# A nanobody around a loop phenylalanine

A phenylalanine on a loop of the target, a Thoeris anti-defense 2-like domain-containing protein, marked the site examined here, with several side chains of a nanobody gathered around its ring. All structures and changes in binding came from computation, not from experiment.

Target sequence: MTFSKAFEEVKHGKAMRLPQWNKDVSIKAQYPDEHSKMTAPYLYVESRFGRVPWKETNIELFSNDWEVVNDG

Starting nanobody: ELQLVESGGGLVQAGGSLTVSCAASGRTSSISAMGWSRQAPGKERELVAGITSGGSTDYADTVKGRFTISRDNAKNTLYLQMNSLKPEDTAMYYCAALGRDRGGYLDIYWGQGTQVTVSG

Modelled complex:
């Protein structure tokens, strides 16, 4: 699916990934909560190393091979 | 290509200390996180310690307080200082990085490992 379609699912609590990525690598959204002074929502990479801000590439944004995964 | 090479493994007595190193080369600017995993015979590979490009660290409960992960960004080298070593720490220690391949896709890159053996 397109990035745009996958991103809508990620906004609703799912994760998205590309098939080429290692199986434990996915993109999720972080939202500010009531106990946080966090700013706007952002996308991060989830992996075995924890969470890091996603530095997207045009190759990723223009891909049509995005997959949505549950409990992402 | 991003490449990782571990060194510094060896035989050490219980209660001793050892530092293992991981030199990164190639596409190192794409690295967003690095870490150490270990695999003992007959067990699954487990994350021991991780560090992000922003400097945040995390540790497995079994090594917390004994192991310290650090990174020298100028040398593209990852370190694991292991203190108060126990026989249970005996494993192949693997360096790993979250980086990007030539096509720009995220992947996890692994070194070939360095053996740490704790006797006593």

Residues were numbered sequentially along each chain, not by an antibody scheme. The ring, target Phe49, initially met the nanobody's Ala33, Leu47, Ala96, Leu98 and Ile108. Ser32 and Thr52, in the nanobody's first and second binding loops (CDR1 and CDR2), rested on target Val52. In the third loop, CDR3, Leu106 covered target Trp21, Val25 and Val45, while Arg100 formed a salt bridge with target Glu60. All mutations were in the nanobody.

## CDR1 and the far end of CDR3

With Ser32Arg, Ala33Tyr and Gly104Arg, the predicted interface was plausibly less stable than at the start. No reliable pose emerged. Small residues beside target Val52, Phe49 and Glu60 had all become large, so crowding was possible, but no single mutation could be blamed. The starting design was kept.

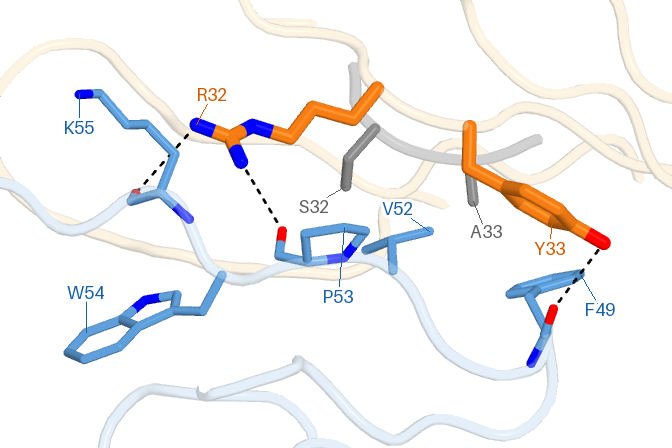
Ala33Tyr and Ser32Arg near target Phe49, Val52 and Trp54, with old side chains in gray, new ones in orange and target residues in blue. Only one of the repeated predictions is pictured each time, with dashes for its possible hydrogen bonds; only those that persist from model to model count as bonds in the text.

The Ser32Leu and Asp107Gln candidate, modelled with the target, was seemingly a far stronger binder. Leucine offered target Val52 more nonpolar surface than serine had. Whereas Asp107 had only grazed target Asn22, glutamine hydrogen-bonded to the backbone of target Gln20, and Leu106 gained a backbone hydrogen bond with target Asn22. Either mutation could have driven the gain, and both were carried forward.

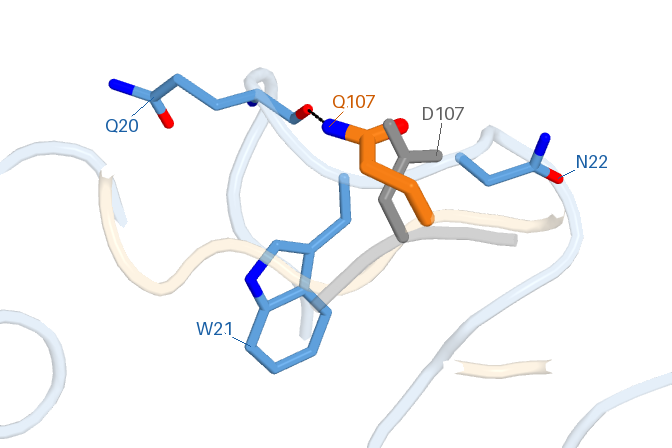
Asp107Gln beside target Gln20, Trp21 and Asn22.

Tyr105Trp, Gln107Lys and Ile108Tyr were assessed together against the best design so far, and predicted binding was judged better. Tyr108 kept isoleucine's contacts and added hydrogen bonds to target Asp24 and the backbone of target Arg48, as suits a ring with a polar tip. Trp105 exchanged target Trp21 for Glu60, while the hydrogen bonds just gained at positions 106 and 107 disappeared. The tyrosine may have outweighed those losses. All three mutations were retained.

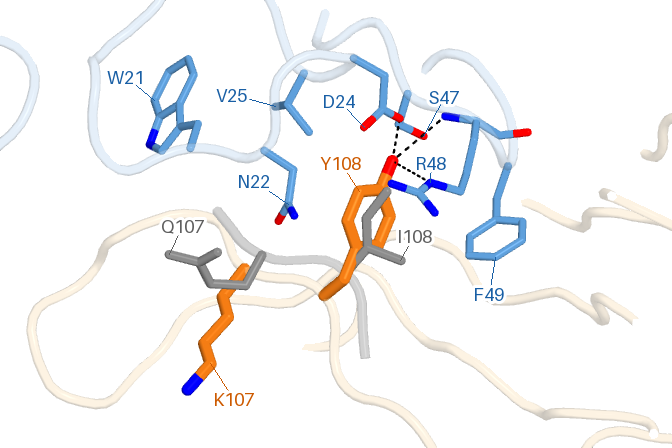
Ile108Tyr and Gln107Lys with target Asn22, Asp24, Arg48 and Phe49.

## CDR3 and the nonpolar patch

When Leu32Tyr and Leu106Gly were introduced, predicted binding declined sharply, and neither was kept. Tyr32 still lay against target Val52, but glycine had no side chain to cover target Trp21, Val25 and Val45, and the Arg100 salt bridge was lost too. A backbone hydrogen bond to target Asn22 was probably poor compensation for uncovering this patch.

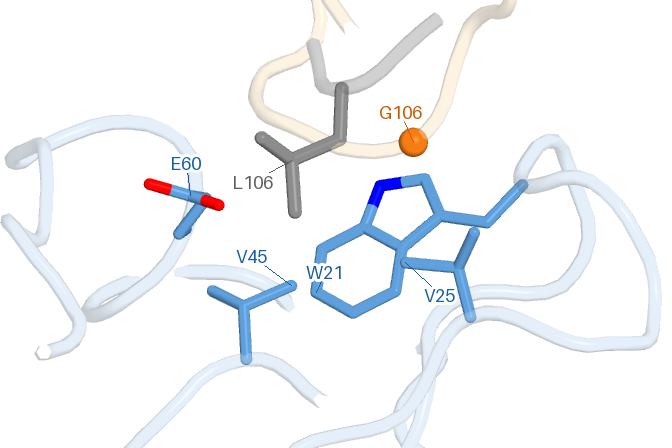
Leu106Gly with target Trp21, Val25, Val45 and Glu60.

After Gly50Ala and Leu98Ile, the computed interface was plausibly less stable, and the pair was dropped. Both positions went from glancing to firmer contact with target Phe49, and Ile98 also pressed on target Val25. Elsewhere, Thr52 lost target Gly50 and Trp105 lost target Glu60. This mixed exchange did not clearly explain the decline.

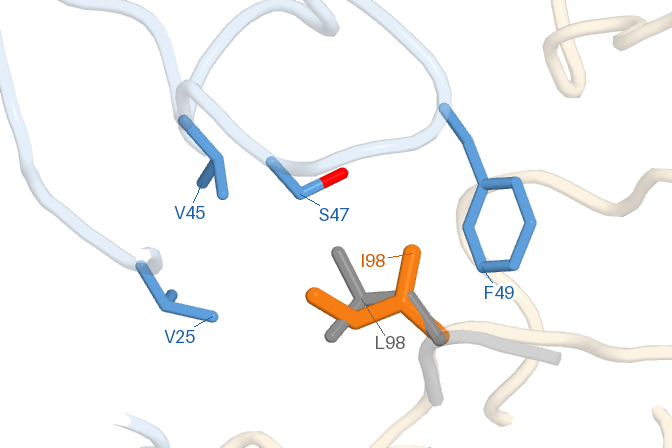
Leu98Ile among target Val25, Val45, Ser47 and Phe49.

Modelled in the complex, the Trp105Tyr and Leu106Phe candidate seemed no different as a binder. Phe106 covered the same patch as leucine and also reached target Trp54, while Tyr105 traded target Glu60 for Trp21. The patch apparently had room for a ring, but the best design so far stayed unchanged.

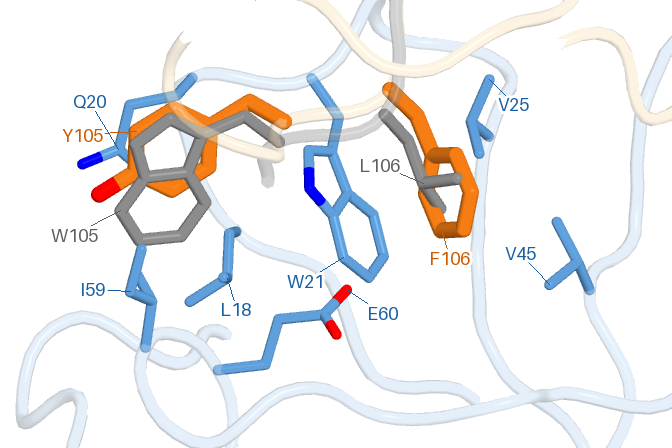
Leu106Phe and Trp105Tyr with target Leu18, Trp21, Val25, Val45 and Ile59.

The Leu32Thr and Trp105Ala candidate was compared with the best design so far, and its predicted binding was judged far worse. Threonine scarcely reached target Val52. Alanine kept target Gln20 but gave up target Leu18, Ile59 and Glu60. Nonpolar contact thus shrank in two places, whose costs could not be separated, and neither mutation was adopted.

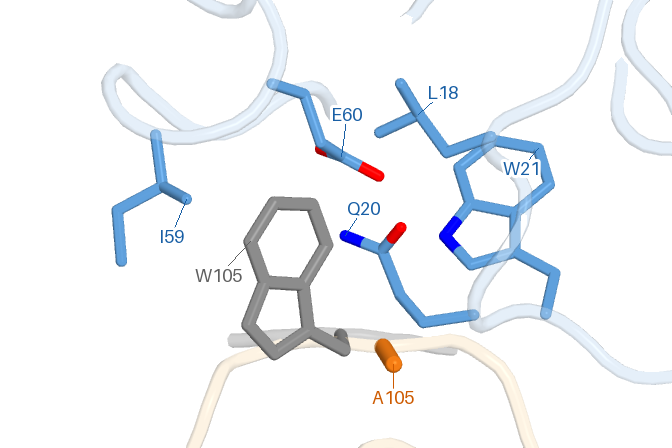
Trp105Ala with target Leu18, Gln20, Ile59 and Glu60.

On introduction of Ser30Gly, Leu98Asp and Trp105Phe, predicted binding fell steeply, and the candidate was set aside. No dependable pose was available to explain this. Ser30 had made no lasting contact, and phenylalanine kept position 105 aromatic, so suspicion fell on Asp98. Leucine there had bordered target Val25, Val45 and Phe49, nonpolar surroundings in which a charge would be costly to bury.

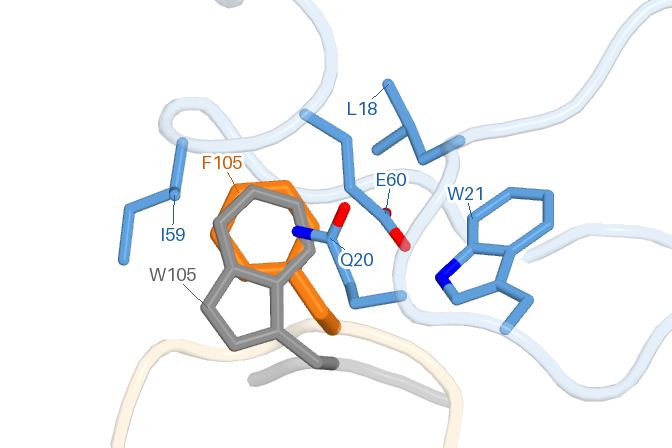
Trp105Phe with target Leu18, Gln20, Trp21 and Ile59.

## CDR2 and the phenylalanine loop

With Ser53Arg and Gly103Asn, the modelled interface was plausibly as stable as before. Ser53 had only brushed target Val52, and arginine found no steady partner. Position 103 stayed at the fringe of target Ile59. Both sites appeared peripheral, and neither mutation was carried forward.

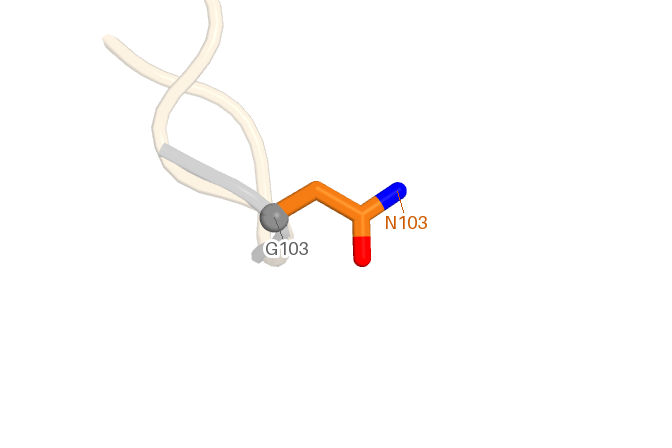
Gly103Asn, with no target residue near enough to be drawn.

The Asp58Asn and Trp105Ser candidate was seemingly a stronger binder in the model, and it became the best design so far. Asp58 had lacked a steady contact, whereas asparagine hydrogen-bonded to the backbone of target Phe49. An amide can donate a hydrogen bond, which a carboxylate cannot. Ser105 only skimmed target Gln20 and Trp21, so tryptophan's broad packing appeared dispensable here. In hindsight, that pointed to Leu32Thr as the likelier liability in the candidate with Trp105Ala.

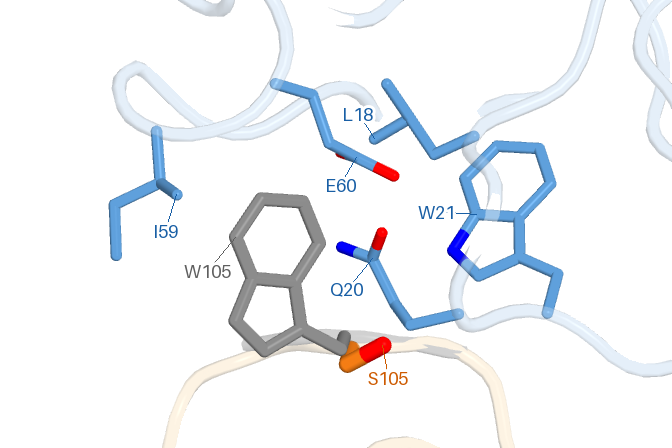
Trp105Ser with target Leu18, Gln20, Trp21, Ile59 and Glu60.

Ala33Arg and Thr52Val were weighed against this new design, and predicted binding was judged far worse. Arg33 hydrogen-bonded to the backbone of target Phe49, but Asn58 lost its own bond there. Val52 made only marginal contact where threonine had rested on target Gly50 and Val52. The long arginine may have disturbed the fit of CDR2. Both mutations were discarded.

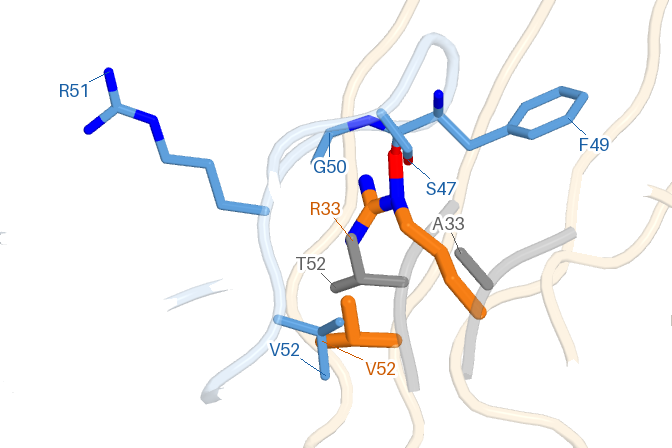
Ala33Arg and Thr52Val beside target Phe49, Gly50, Arg51 and Val52.

When Gly35Ile, Thr52Tyr and Tyr108Glu were introduced, computed binding declined greatly, and none was retained. Glu108 formed a salt bridge with target Arg48, but it gave up tyrosine's hydrogen bond to target Asp24 and put a like charge beside that residue. Ile35 and Tyr52 engaged target Phe49, while Leu47 and Asn58 lost their contacts with it. Repulsion and crowding could both have contributed.

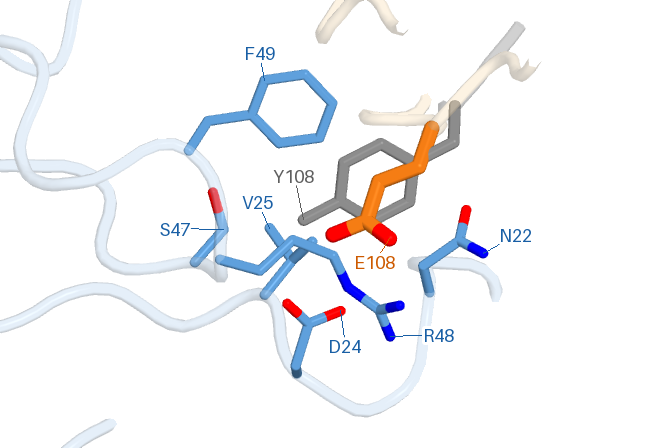
Tyr108Glu with target Asn22, Asp24, Arg48 and Phe49.

## The nonpolar surface from target Phe49 to Trp21

Following Gly50Ala, Ala97Phe and Leu98Phe, the predicted interface was plausibly about as stable as before. Ala50 closed on target Phe49, and Phe98 turned leucine's light touches into packing against target Val25, Val45, Ser47 and Phe49. Position 97 remained marginal. The added contact brought no evident benefit, and the mutations were left out.

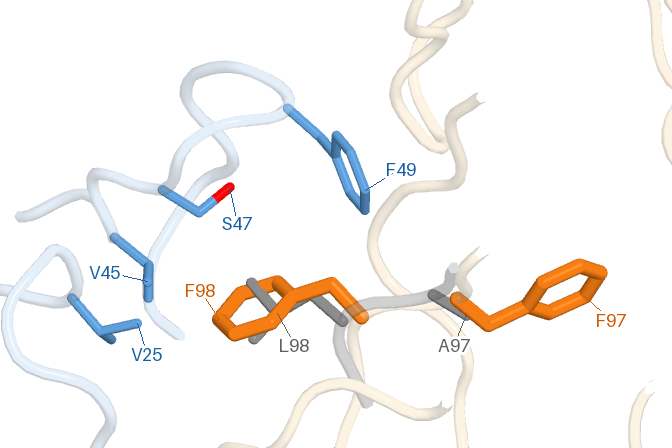
Leu98Phe and Ala97Phe with target Val25, Val45, Ser47 and Phe49.

The modelled Leu32Gln, Ser53Arg and Leu106Met candidate was seemingly a much weaker binder and was not kept. Methionine preserved leucine's contacts with the nonpolar patch, and position 53 stayed peripheral. Gln32, however, hardly met target Val52. As with threonine, a polar replacement for Leu32 was a likely cause, although a cost from the flexible methionine could not be excluded.

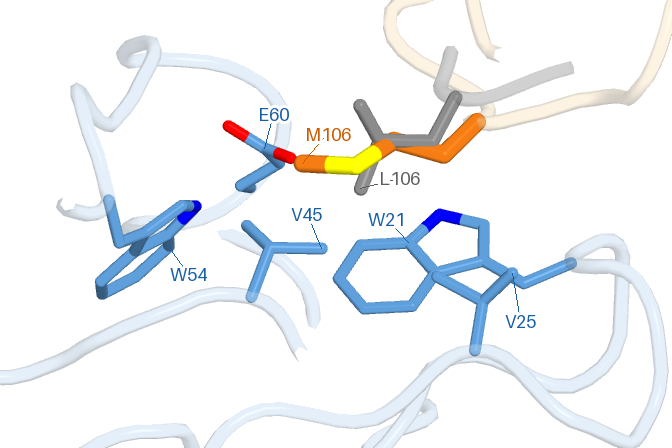
Leu106Met with target Trp21, Val25, Val45 and Trp54.

Set against the best design so far, the Ala33Arg and Leu106Phe candidate was judged far worse in predicted binding and was rejected. Phe106 again covered the patch and reached target Trp54. Arg33 bonded to the backbone of target Phe49 and Arg51, but Asn58 lost its hydrogen bond, Thr52 lost target Gly50, and Tyr108 lost its bond to target Asp24. Since Phe106 had been tolerated in another combination, arginine was the more probable cause.

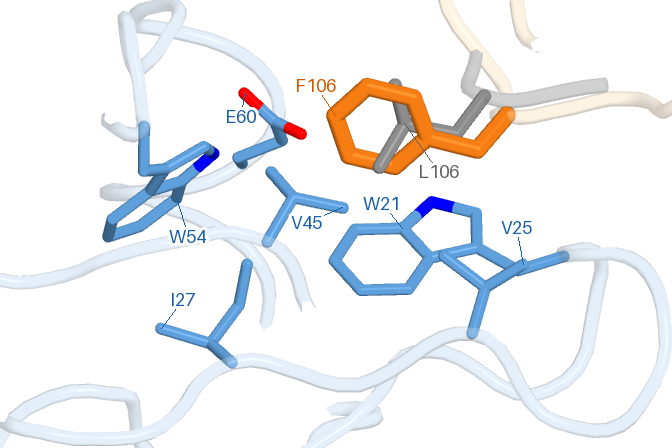
Leu106Phe with target Trp21, Val25, Ile27, Val45 and Trp54.

When Ala96Trp and Leu106Ile were introduced, predicted binding dropped steeply, and both were declined. The complex could not be modelled with confidence. Ala96 had sat directly against target Phe49, where tryptophan may not have fitted, though isoleucine's different branching could also have mattered.

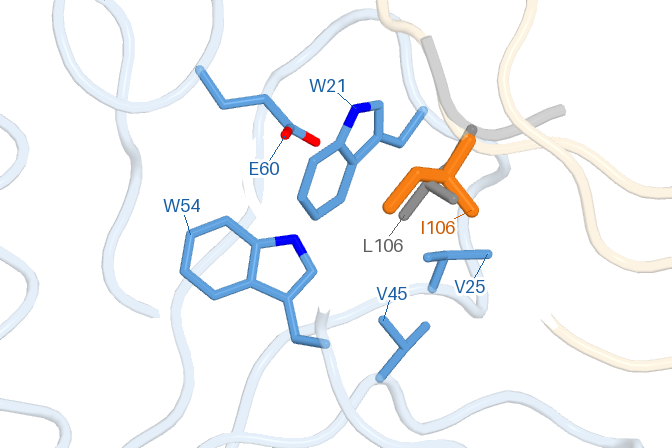
Leu106Ile with target Trp21, Val25, Val45 and Trp54.

## The interface as a whole

The best design overall was the candidate that added Asp58Asn and Trp105Ser. Relative to the start, it carried Ser32Leu, Asp58Asn, Tyr105Ser, Asp107Lys and Ile108Tyr. Its predicted binding was far better, and its interface was modelled with confidence.

Final nanobody: ELQLVESGGGLVQAGGSLTVSCAASGRTSSILAMGWSRQAPGKERELVAGITSGGSTNYADTVKGRFTISRDNAKNTLYLQMNSLKPEDTAMYYCAALGRDRGGSLKYYWGQGTQVTVSG

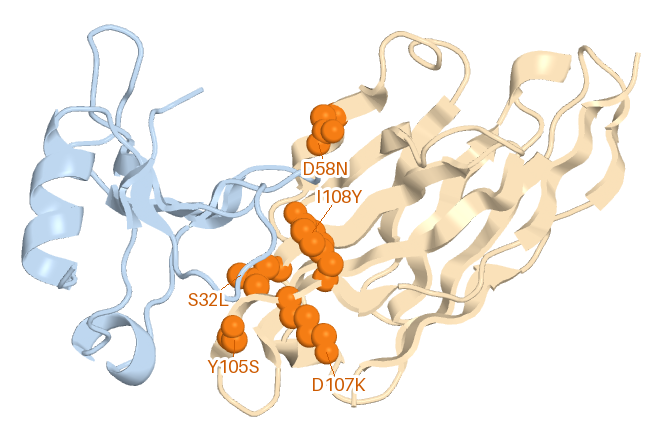
The whole final complex, with the target in pale blue, the nanobody in pale orange and side chains that differ from the start as orange spheres.

The predictions favored a binder that surrounded target Phe49 with small side chains at positions 33 and 96, supported by Leu47 and Tyr108. They favored leucine at 32 and threonine at 52 against target Val52, and a substantial nonpolar residue at 106, leucine or possibly phenylalanine, over target Trp21, Val25 and Val45. Polar contacts completed the site: Asn58 bonded to the backbone of target Phe49, Tyr108 to target Asp24 and Arg48, and Arg100, which was never varied, to target Glu60 and the backbone of target Lys55. Position 105 did not appear to need bulk.

The candidates predicted to bind worse suggested avoiding large residues at 33 and 96, polar residues at 32, glycine at 106, and negative charge at 98 or 108. Because mutations always came in groups, each of these preferences remained an inference.